# Interface edits in a minibinder against an HTH AraC/XylS-type domain-containing protein

The starting design was a 90-residue helical minibinder modelled against an HTH AraC/XylS-type domain-containing protein. It rested on strands and loops in the target's N-terminal half, mainly through helices 3 and 4, with helix 1 alongside.

Target sequence: MVKDFQESDKLIIAMGSKHAYRSIIEPHQHSRAQLLYASEGAIRVYTKDNVWIVPPLCALWIPAFVEHSVVSLSDVRLSTALVEEQASLTLGTQCFLVRISNLLRELVLRLNQQEQWQKPHDHYQEEIEKSLQLLIFNEIKQAASFPIVIPWPKDPRVVAICEKLLEYPDHRKDLNTWADQIGTSSRTLIRLFQKETGLAYRAWIQQMHIALALGKLSRGESIAKISQALGYQSPSAFSAMFKKHLGEAPQKFRKE

Starting design: MKINFDKVKEYLKKQEKSFDKALEKAKKDKGDDKESKEVLEKLLKAIEKKDNSEVKKLMDKSNKLLKENDSGSANSVLYPLQVIIIQASN

This is the structural model for those sequences.
Amino acid sequence: MVKDFQESDKLIIAMGSKHAYRSIIEPHQHSRAQLLYASEGAIRVYTKDNVWIVPPLCALWIPAFVEHSVVSLSDVRLSTALVEEQASLTLGTQCFLVRISNLLRELVLRLNQQEQWQKPHDHYQEEIEKSLQLLIFNEIKQAASFPIVIPWPKDPRVVAICEKLLEYPDHRKDLNTWADQIGTSSRTLIRLFQKETGLAYRAWIQQMHIALALGKLSRGESIAKISQALGYQSPSAFSAMFKKHLGEAPQKFRKE
Amino acid sequence: MKINFDKVKEYLKKQEKSFDKALEKAKKDKGDDKESKEVLEKLLKAIEKKDNSEVKKLMDKSNKLLKENDSGSANSVLYPLQVIIIQASN
């Protein structure tokens, strides 16, 4: 059975789909690695230890067998390239955000227009399909990665806090107030948050703000609007935080 | 592509809880696109019958519908089901 699949071993299979606001693709895994992005709308991707906010100019690389779920934060149009398991090993064994070139985007769309489940009509069409797959593979291999991730907790109490912070990113509630609300001591919650996320509470919030800001900057939002949306006292305060963490002013990451 | 239907069933079993949850929601969702629901039902039936050629036709149709139709509970089932079938085709 396995040896009979040689003619059907496609390097890349492309998919696309529309999903409504608040739609959830439940946790799942698969042998093909996946390059996943939203060409329209916004998504949040959960993996075992991390939350990924995927900016419009980026995709999430999800290695073979990594469990993930997807939450649509608006109406979305998902685009996906599914890479054969063995070939995918050369592209990476950890999740990361990768920058999507215009070429890569158009190649995936073009492959997705093919009837990928039917036998090609002739040799020329077969060569076209294989060429599209090879070009997509090479574009993924050469794509720049971003080291931005939001560490995600497992304890349900810390999850609830982190989800509220993502929903209301301008929120400035301290851990003492959270501790009172969930009926535990501040010392206990401080230690639990650090254990679960690997970051102190304030550092975790700043990491979340950077991830959200990169998404907003890539859409061309102004620094003033981003600062206000994330609850900073001024655009200068936001820019200082951003530059401290990324080494560059936020303007450098803004879409022209 | 040739589909290994034993692997399709194996992968569905591994995700049974989340798949069944999504399928129940899709059955009750009055707002879903009728064509997407029909394709989903036909695809599940073709998998049960191990009908390779019918599943292949439905996969191309499903991919087209997933791109064009309004998303709903049916798309939340069709998307992971498509991935499972793709996975089982290697």

Binder Y79, V83 and I86 lay against target M15, while binder M1, I3, K56 and M59 gathered around target W117. All structures and effects on binding described here are computational predictions, not measurements. Each candidate was built on and compared with the working design, meaning the best one so far. Residues belong to the binder unless assigned to the target.

## K67E, E68D, S76N

K67 touched target G16, R77 and N112, the E68 backbone hydrogen-bonded to target K18, and S76 grazed target H19, S23 and I24. Predicted affinity decreased sharply. The model could not place this candidate reliably, leaving the cause unknown.

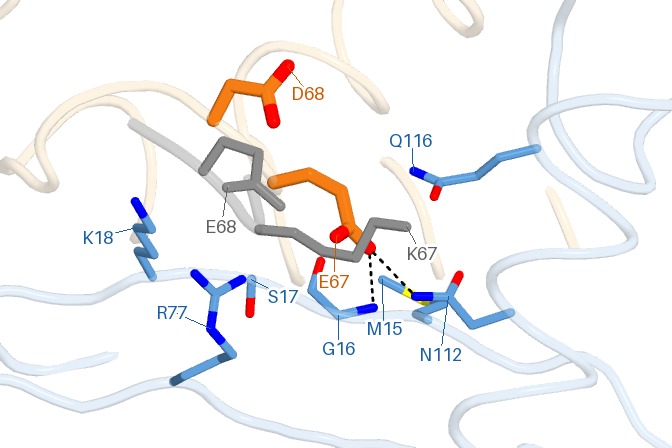
K67E and E68D near target K18, R77 and N112, with old side chains gray, new ones orange and target residues blue. In every panel, a dashed line is a polar contact in that particular model; the discussion ignores those that don't recur across predictions.

## K2F, N4V, M59L, Y79L

K2 touched target F5, N4 had no stable partner, and M59 met target W117. Y79 covered target M15, H19 and I25 and hydrogen-bonded to target Q34 and T80. These edits decreased predicted affinity. The binder relocated, putting L79 against target L199 and H245, perhaps because leucine lacks tyrosine's ring and hydroxyl.

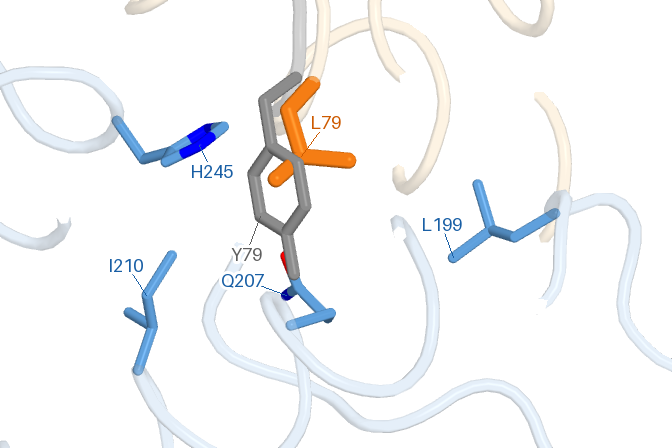
Y79L near target L199 and H245, with the old binder superposed on the new pose.

## Q15N, D60S, K67E, D70T

Q15 contacted target H28 and Q29. D60 touched target W117 but sat near the like-charged target E115. K67 lay by target G16 and R77, and D70 brushed target K18.

Predicted affinity increased, and this candidate became the working design. N15 preserved the glutamine's contacts, S60 removed the close pairing of acids, E67 formed a salt bridge with target R77, and T70 settled against target H19 and A20. Better charge matching probably helped, although the earlier candidate with K67E showed that this edit was no guarantee.

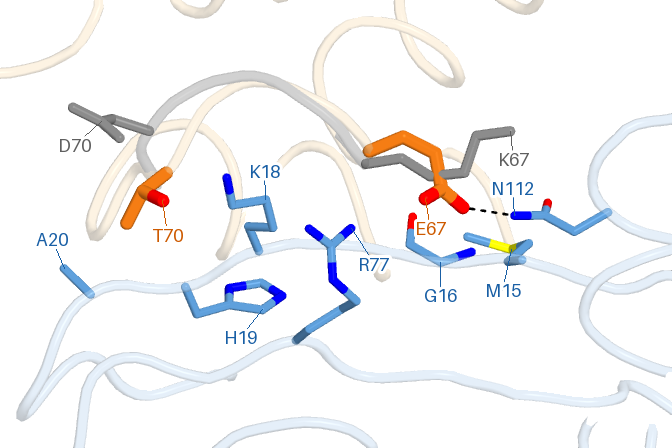
K67E and D70T beside target G16, H19, A20 and R77.

## L66Y, Q82L, N90K

In helix 3, L66 rested on target S17 and paired backbones with target K18. Q82 touched target M15, and N90 skimmed target S8 and D9. A large decrease in predicted affinity followed. The binder moved, with Y66 hydrogen-bonding to target Q206 and H245. Tyrosine may have been too bulky for the original strand edge.

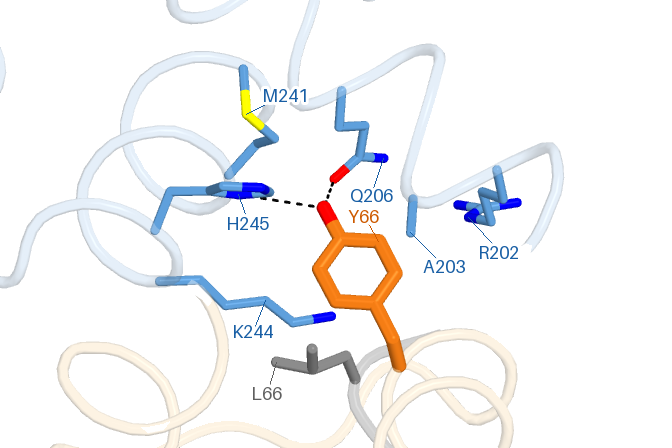
L66Y near target Q206 and H245, with the old binder superposed on the new pose.

## S60Y, L66E, E67Q

S60 lightly touched target E115, W117 and Q118, L66 lay on target S17, and E67 paired with target R77. Predicted affinity fell steeply. In a different pose, Y60 bonded to target D180 and E66 had no lasting partner. Neutralizing position 67 while enlarging position 60 may have disfavored the original site.

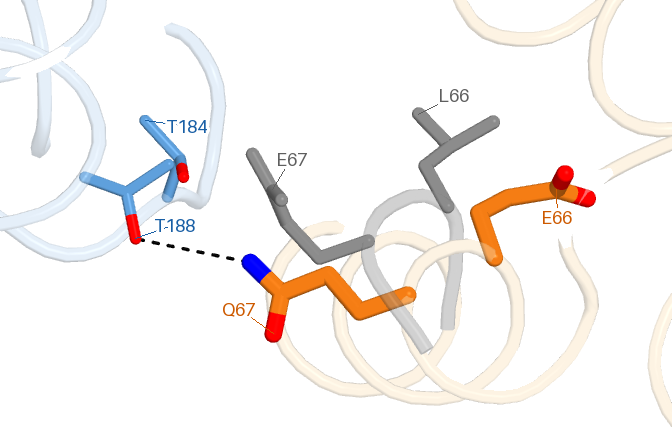
E67Q and L66E with target T184 and T188, the old binder overlaid on the new pose.

## K21H, Q82W, V83S

K21 formed a salt bridge with target E26. Q82 and V83 both met target M15, and V83 also reached target H30 and L82. The candidate showed greatly decreased predicted affinity and no dependable pose. Serine may have been too polar for this largely hydrophobic patch, or tryptophan too large.

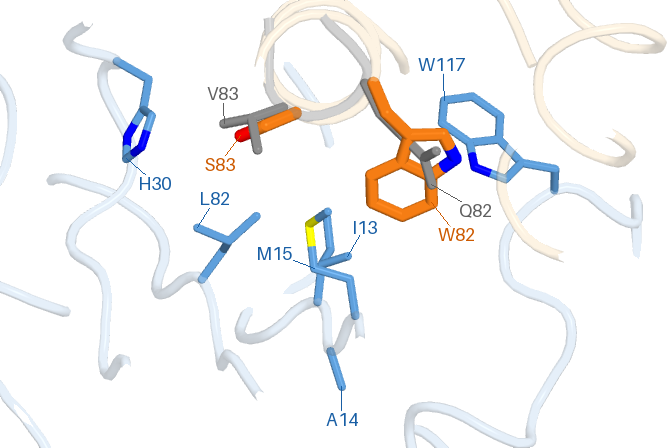
V83S and Q82W near target M15, H30 and L82.

## N15Q, E67R, S76D, Y79Q

N15 touched target H28 and Q29, and E67 bridged to target R77. S76 and Y79 both met target I25, with Y79 also contacting target M15, Q34 and T80. Predicted affinity dropped markedly. Q15 retained its position's contacts and D76 added hydrogen bonds to target H19 and S23, but R67 lost the salt bridge and Q79 only skimmed the surface. Those losses probably outweighed the new bonds.

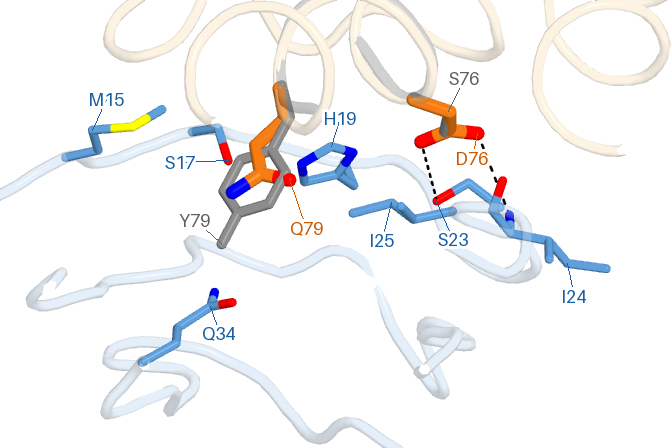
Y79Q and S76D beside target M15, H19, S23 and I25.

## E68K, S71K, Q87N

The loop residues E68 and S71 made backbone hydrogen bonds to target K18 and A20, respectively, while Q87 engaged target H30 and S31. The result was a large decrease in predicted affinity. N87 still bonded to target S31, but both loop bonds vanished, as did the E67 bonds to the target G16 backbone and through its own backbone to target R77. Lysines near target K18 may have unsettled the loop.

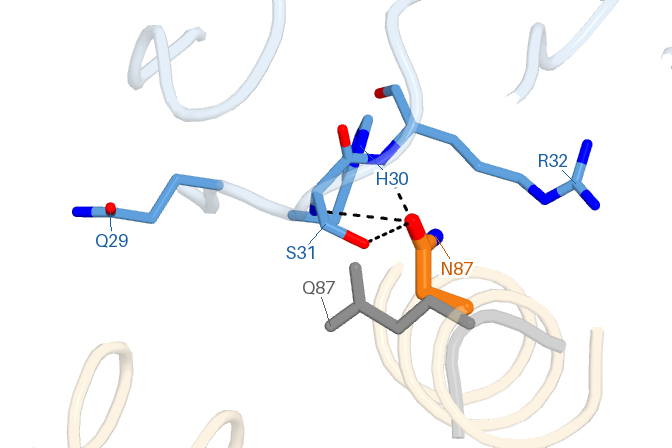
Q87N beside target H30, S31 and R32.

## K21E, E67D, N90Q

K21 and E67 formed salt bridges with target E26 and R77, respectively, and N90 grazed target S8 and D9. Predicted affinity decreased greatly, and no reliable pose emerged. E21 would have faced another acid, and the shorter D67 may have reached the arginine poorly.

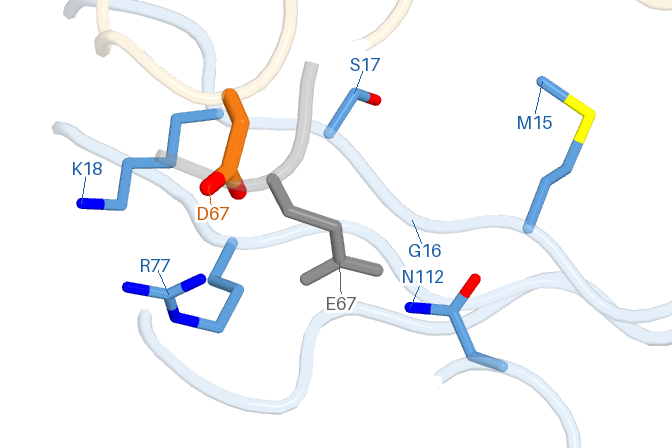
E67D near target G16, R77 and N112.

## E68Q, N69L, S71I

E68 and S71 bonded through their backbones to target K18 and A20, and N69 brushed target K18. Here predicted affinity declined sharply. L69 gained contact with target K18, H19 and D75, but both backbone bonds were lost, along with helix 1 contacts to target E26. The more hydrophobic loop may have fitted this polar edge poorly.

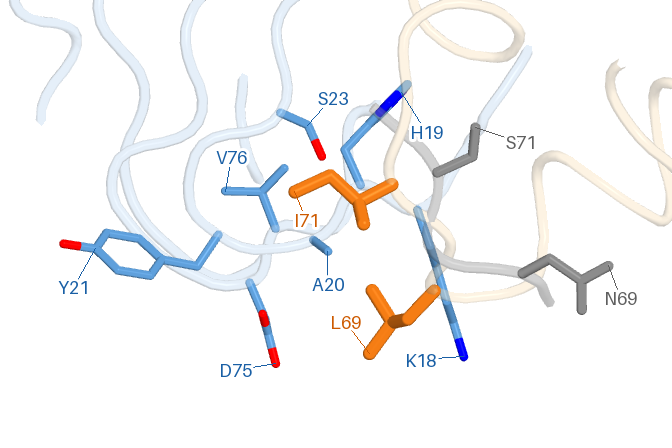
N69L and S71I near target K18, A20 and D75, with the old binder superposed on the new pose.

## S18A, L66I, E67R

S18 hydrogen-bonded to the backbone of target P27, L66 rested on target S17, and E67 paired with target R77. The edits produced a steep decrease in predicted affinity. I66 kept the leucine's contacts, but A18 lost the hydrogen bond and R67 put a positive charge near target R77. Either could have contributed.

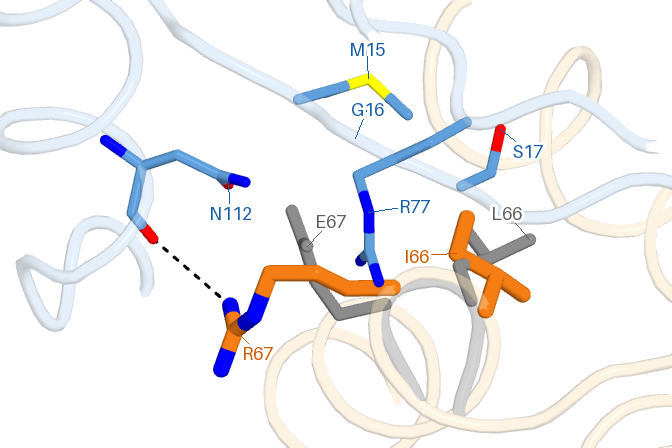
E67R and L66I beside target G16, S17 and R77.

## S18L, S60D, N69W, V83F

S18 bonded to target P27, S60 and N69 lightly touched target E115 and K18, respectively, and V83 met target M15, H30 and L82. Predicted affinity was much lower. The pose shifted and L18 lost its hydrogen bond. F83 kept the valine's partners, W69 spread across target K18, H19, D75 and V76, and D60 made no consistent contact. The added bulk may have displaced the binder.

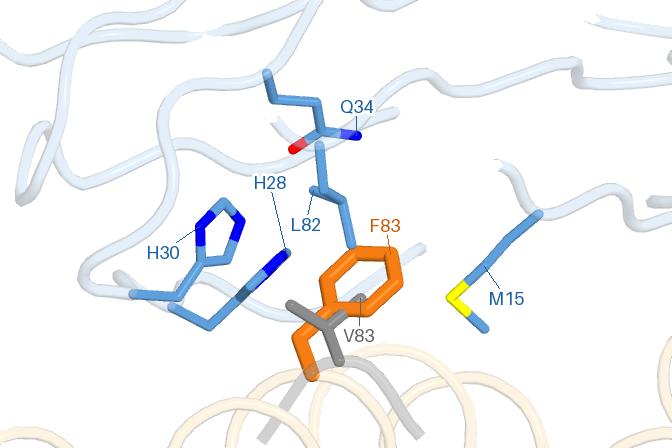
V83F against target M15, H30 and L82.

## N15S, M59F, N75S, N90Q

N15 and N75 hydrogen-bonded to the backbones of target Q29 and K18, respectively. M59 touched target W117, and N90 lay loosely by target S8 and D9. Predicted affinity decreased substantially, and the pose shifted. F59 and Q90 kept similar contacts, but neither serine retained its asparagine's bond, possibly for lack of reach.

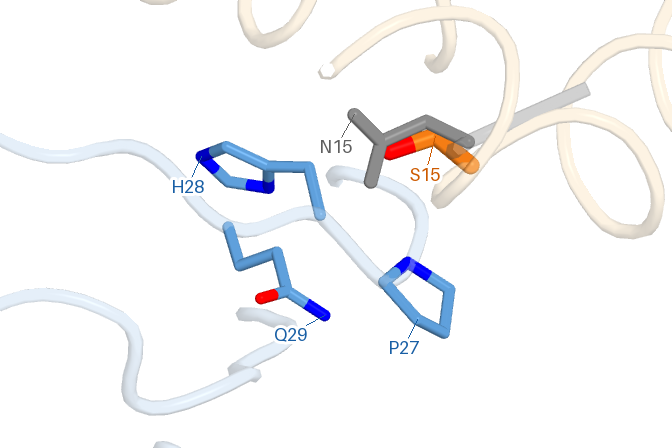
N15S beside target P27, H28 and Q29.

## E67A, E68D, N75H, S89E

E67 contacted target G16, R77 and N112, E68 and N75 bonded to target K18, and S89 had no regular partner. This candidate had decreased predicted affinity. D68 and H75 preserved the bonds to target K18, and E89 only brushed the target. A67 kept just its backbone bond to target R77, so the missing carboxylate was a plausible cause.

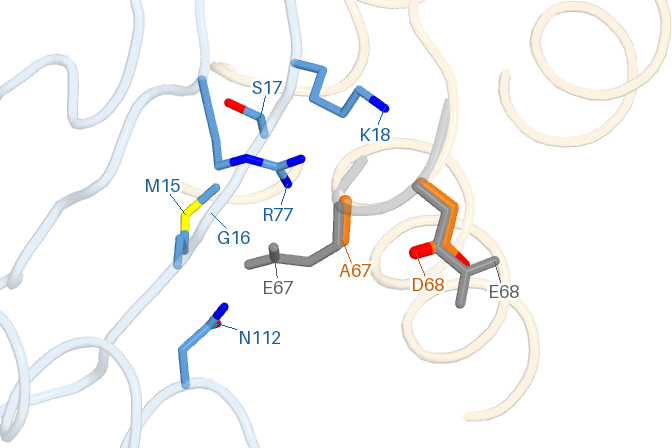
E67A and E68D near target K18, R77 and N112.

## K21G, Y79M, I86E, Q87M

K21 paired with target E26. Along helix 4, Y79 and I86 covered target M15 and nearby isoleucines, and Q87 bonded to target S31. Predicted affinity fell greatly, with no trustworthy pose. Removing the aromatic ring and placing a charge against hydrophobic residues probably both carried a cost.

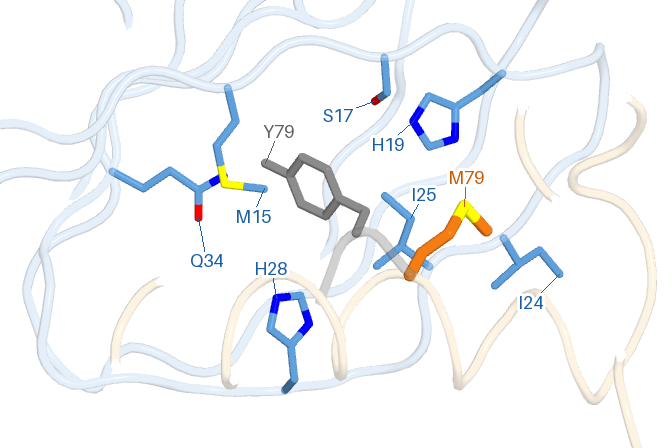
Y79M near target M15, I25 and Q34.

## N63Q, L66N, Q87S

N63 touched target W117, L66 lay along target S17 and K18, and Q87 engaged target H30 and S31. Predicted affinity increased, making this candidate the working design. N66 retained the leucine's contacts and added a hydrogen bond to the backbone of target G16, suggesting that a small amide suited the strand edge. S87 contacted target S31 and R32, while Q63 only grazed target W117. M1 and K2 gained contacts, and the salt bridge between K21 and target E26 disappeared. No single edit could be credited.

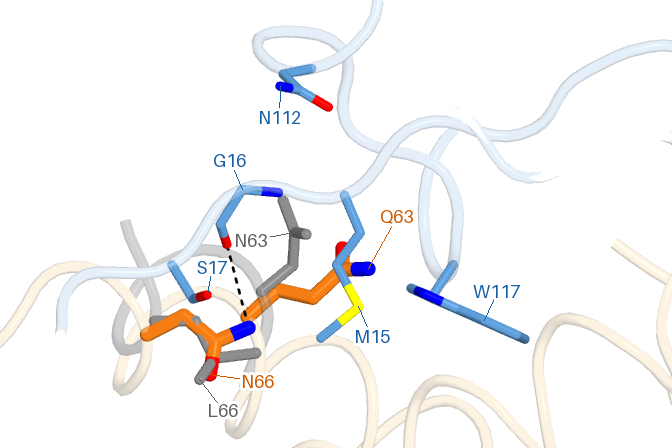
L66N and N63Q near target G16, S17 and W117.

## K57T, P80I, S89Y

K57 brushed target Q118, P80 rested on target I25 and H28, and S89 skimmed target I13, R32 and W117. Predicted affinity was essentially unchanged, and the edits were not kept. T57 remained peripheral, I80 added target E26, and Y89 lay against target K10, I13 and W117. Contacts lost by M1 and K2 may have offset these gains.

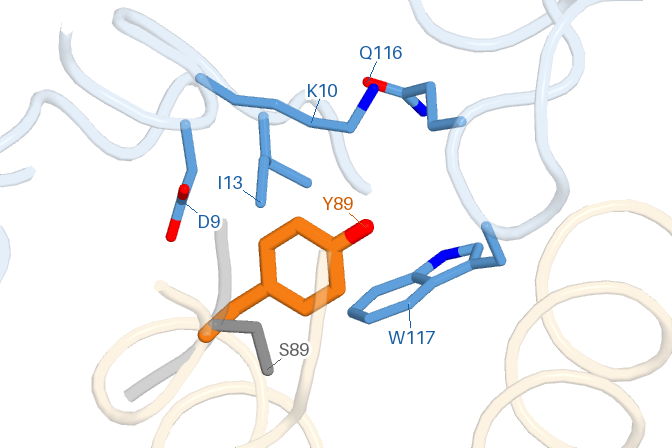
S89Y beside target K10, I13 and W117.

## Final design and target preferences

The best design carried Q15N, D60S, N63Q, L66N, K67E, D70T and Q87S. Its interface was modelled with confidence, and its predicted affinity was far above that of the starting design.

Final design: MKINFDKVKEYLKKNEKSFDKALEKAKKDKGDDKESKEVLEKLLKAIEKKDNSEVKKLMSKSQKLNEENTSGSANSVLYPLQVIIISASN

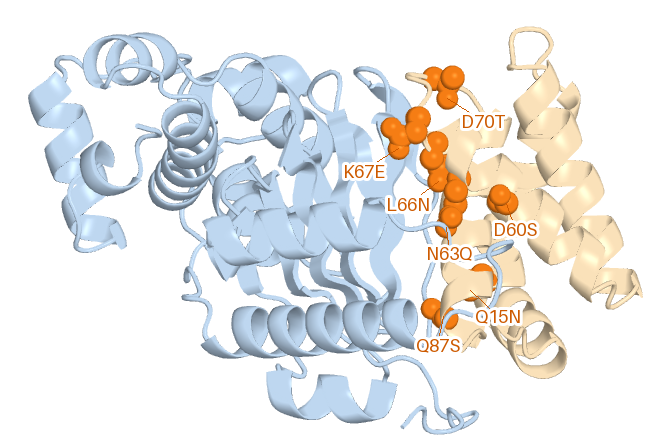
The final complex, with the target pale blue, the binder pale orange and side chains that differ from the start as orange spheres.

Because edits always came in groups, preferences at individual positions remain inferences. The predictions favored a hydrophobic helix 4 face, with Y79, V83 and I86 covering target M15 and its neighbors, and M1, I3 and M59 around target W117. At the edges they favored compact polar residues: N66 for the target G16–K18 backbone, N15 and S18 for the target P27–Q29 backbone, and S87 by target S31. Position 67 appeared to suit glutamate, opposite target R77, and position 60 a neutral serine beside target E115.

The predictions argued against replacing Y79, putting polar or charged residues at 83 or 86, removing or shortening the acid at 67, and adding bulk at 66 or in the loop at 69 and 71. Extra contacts brought no predicted benefit when existing hydrogen bonds or the overall pose were lost with them.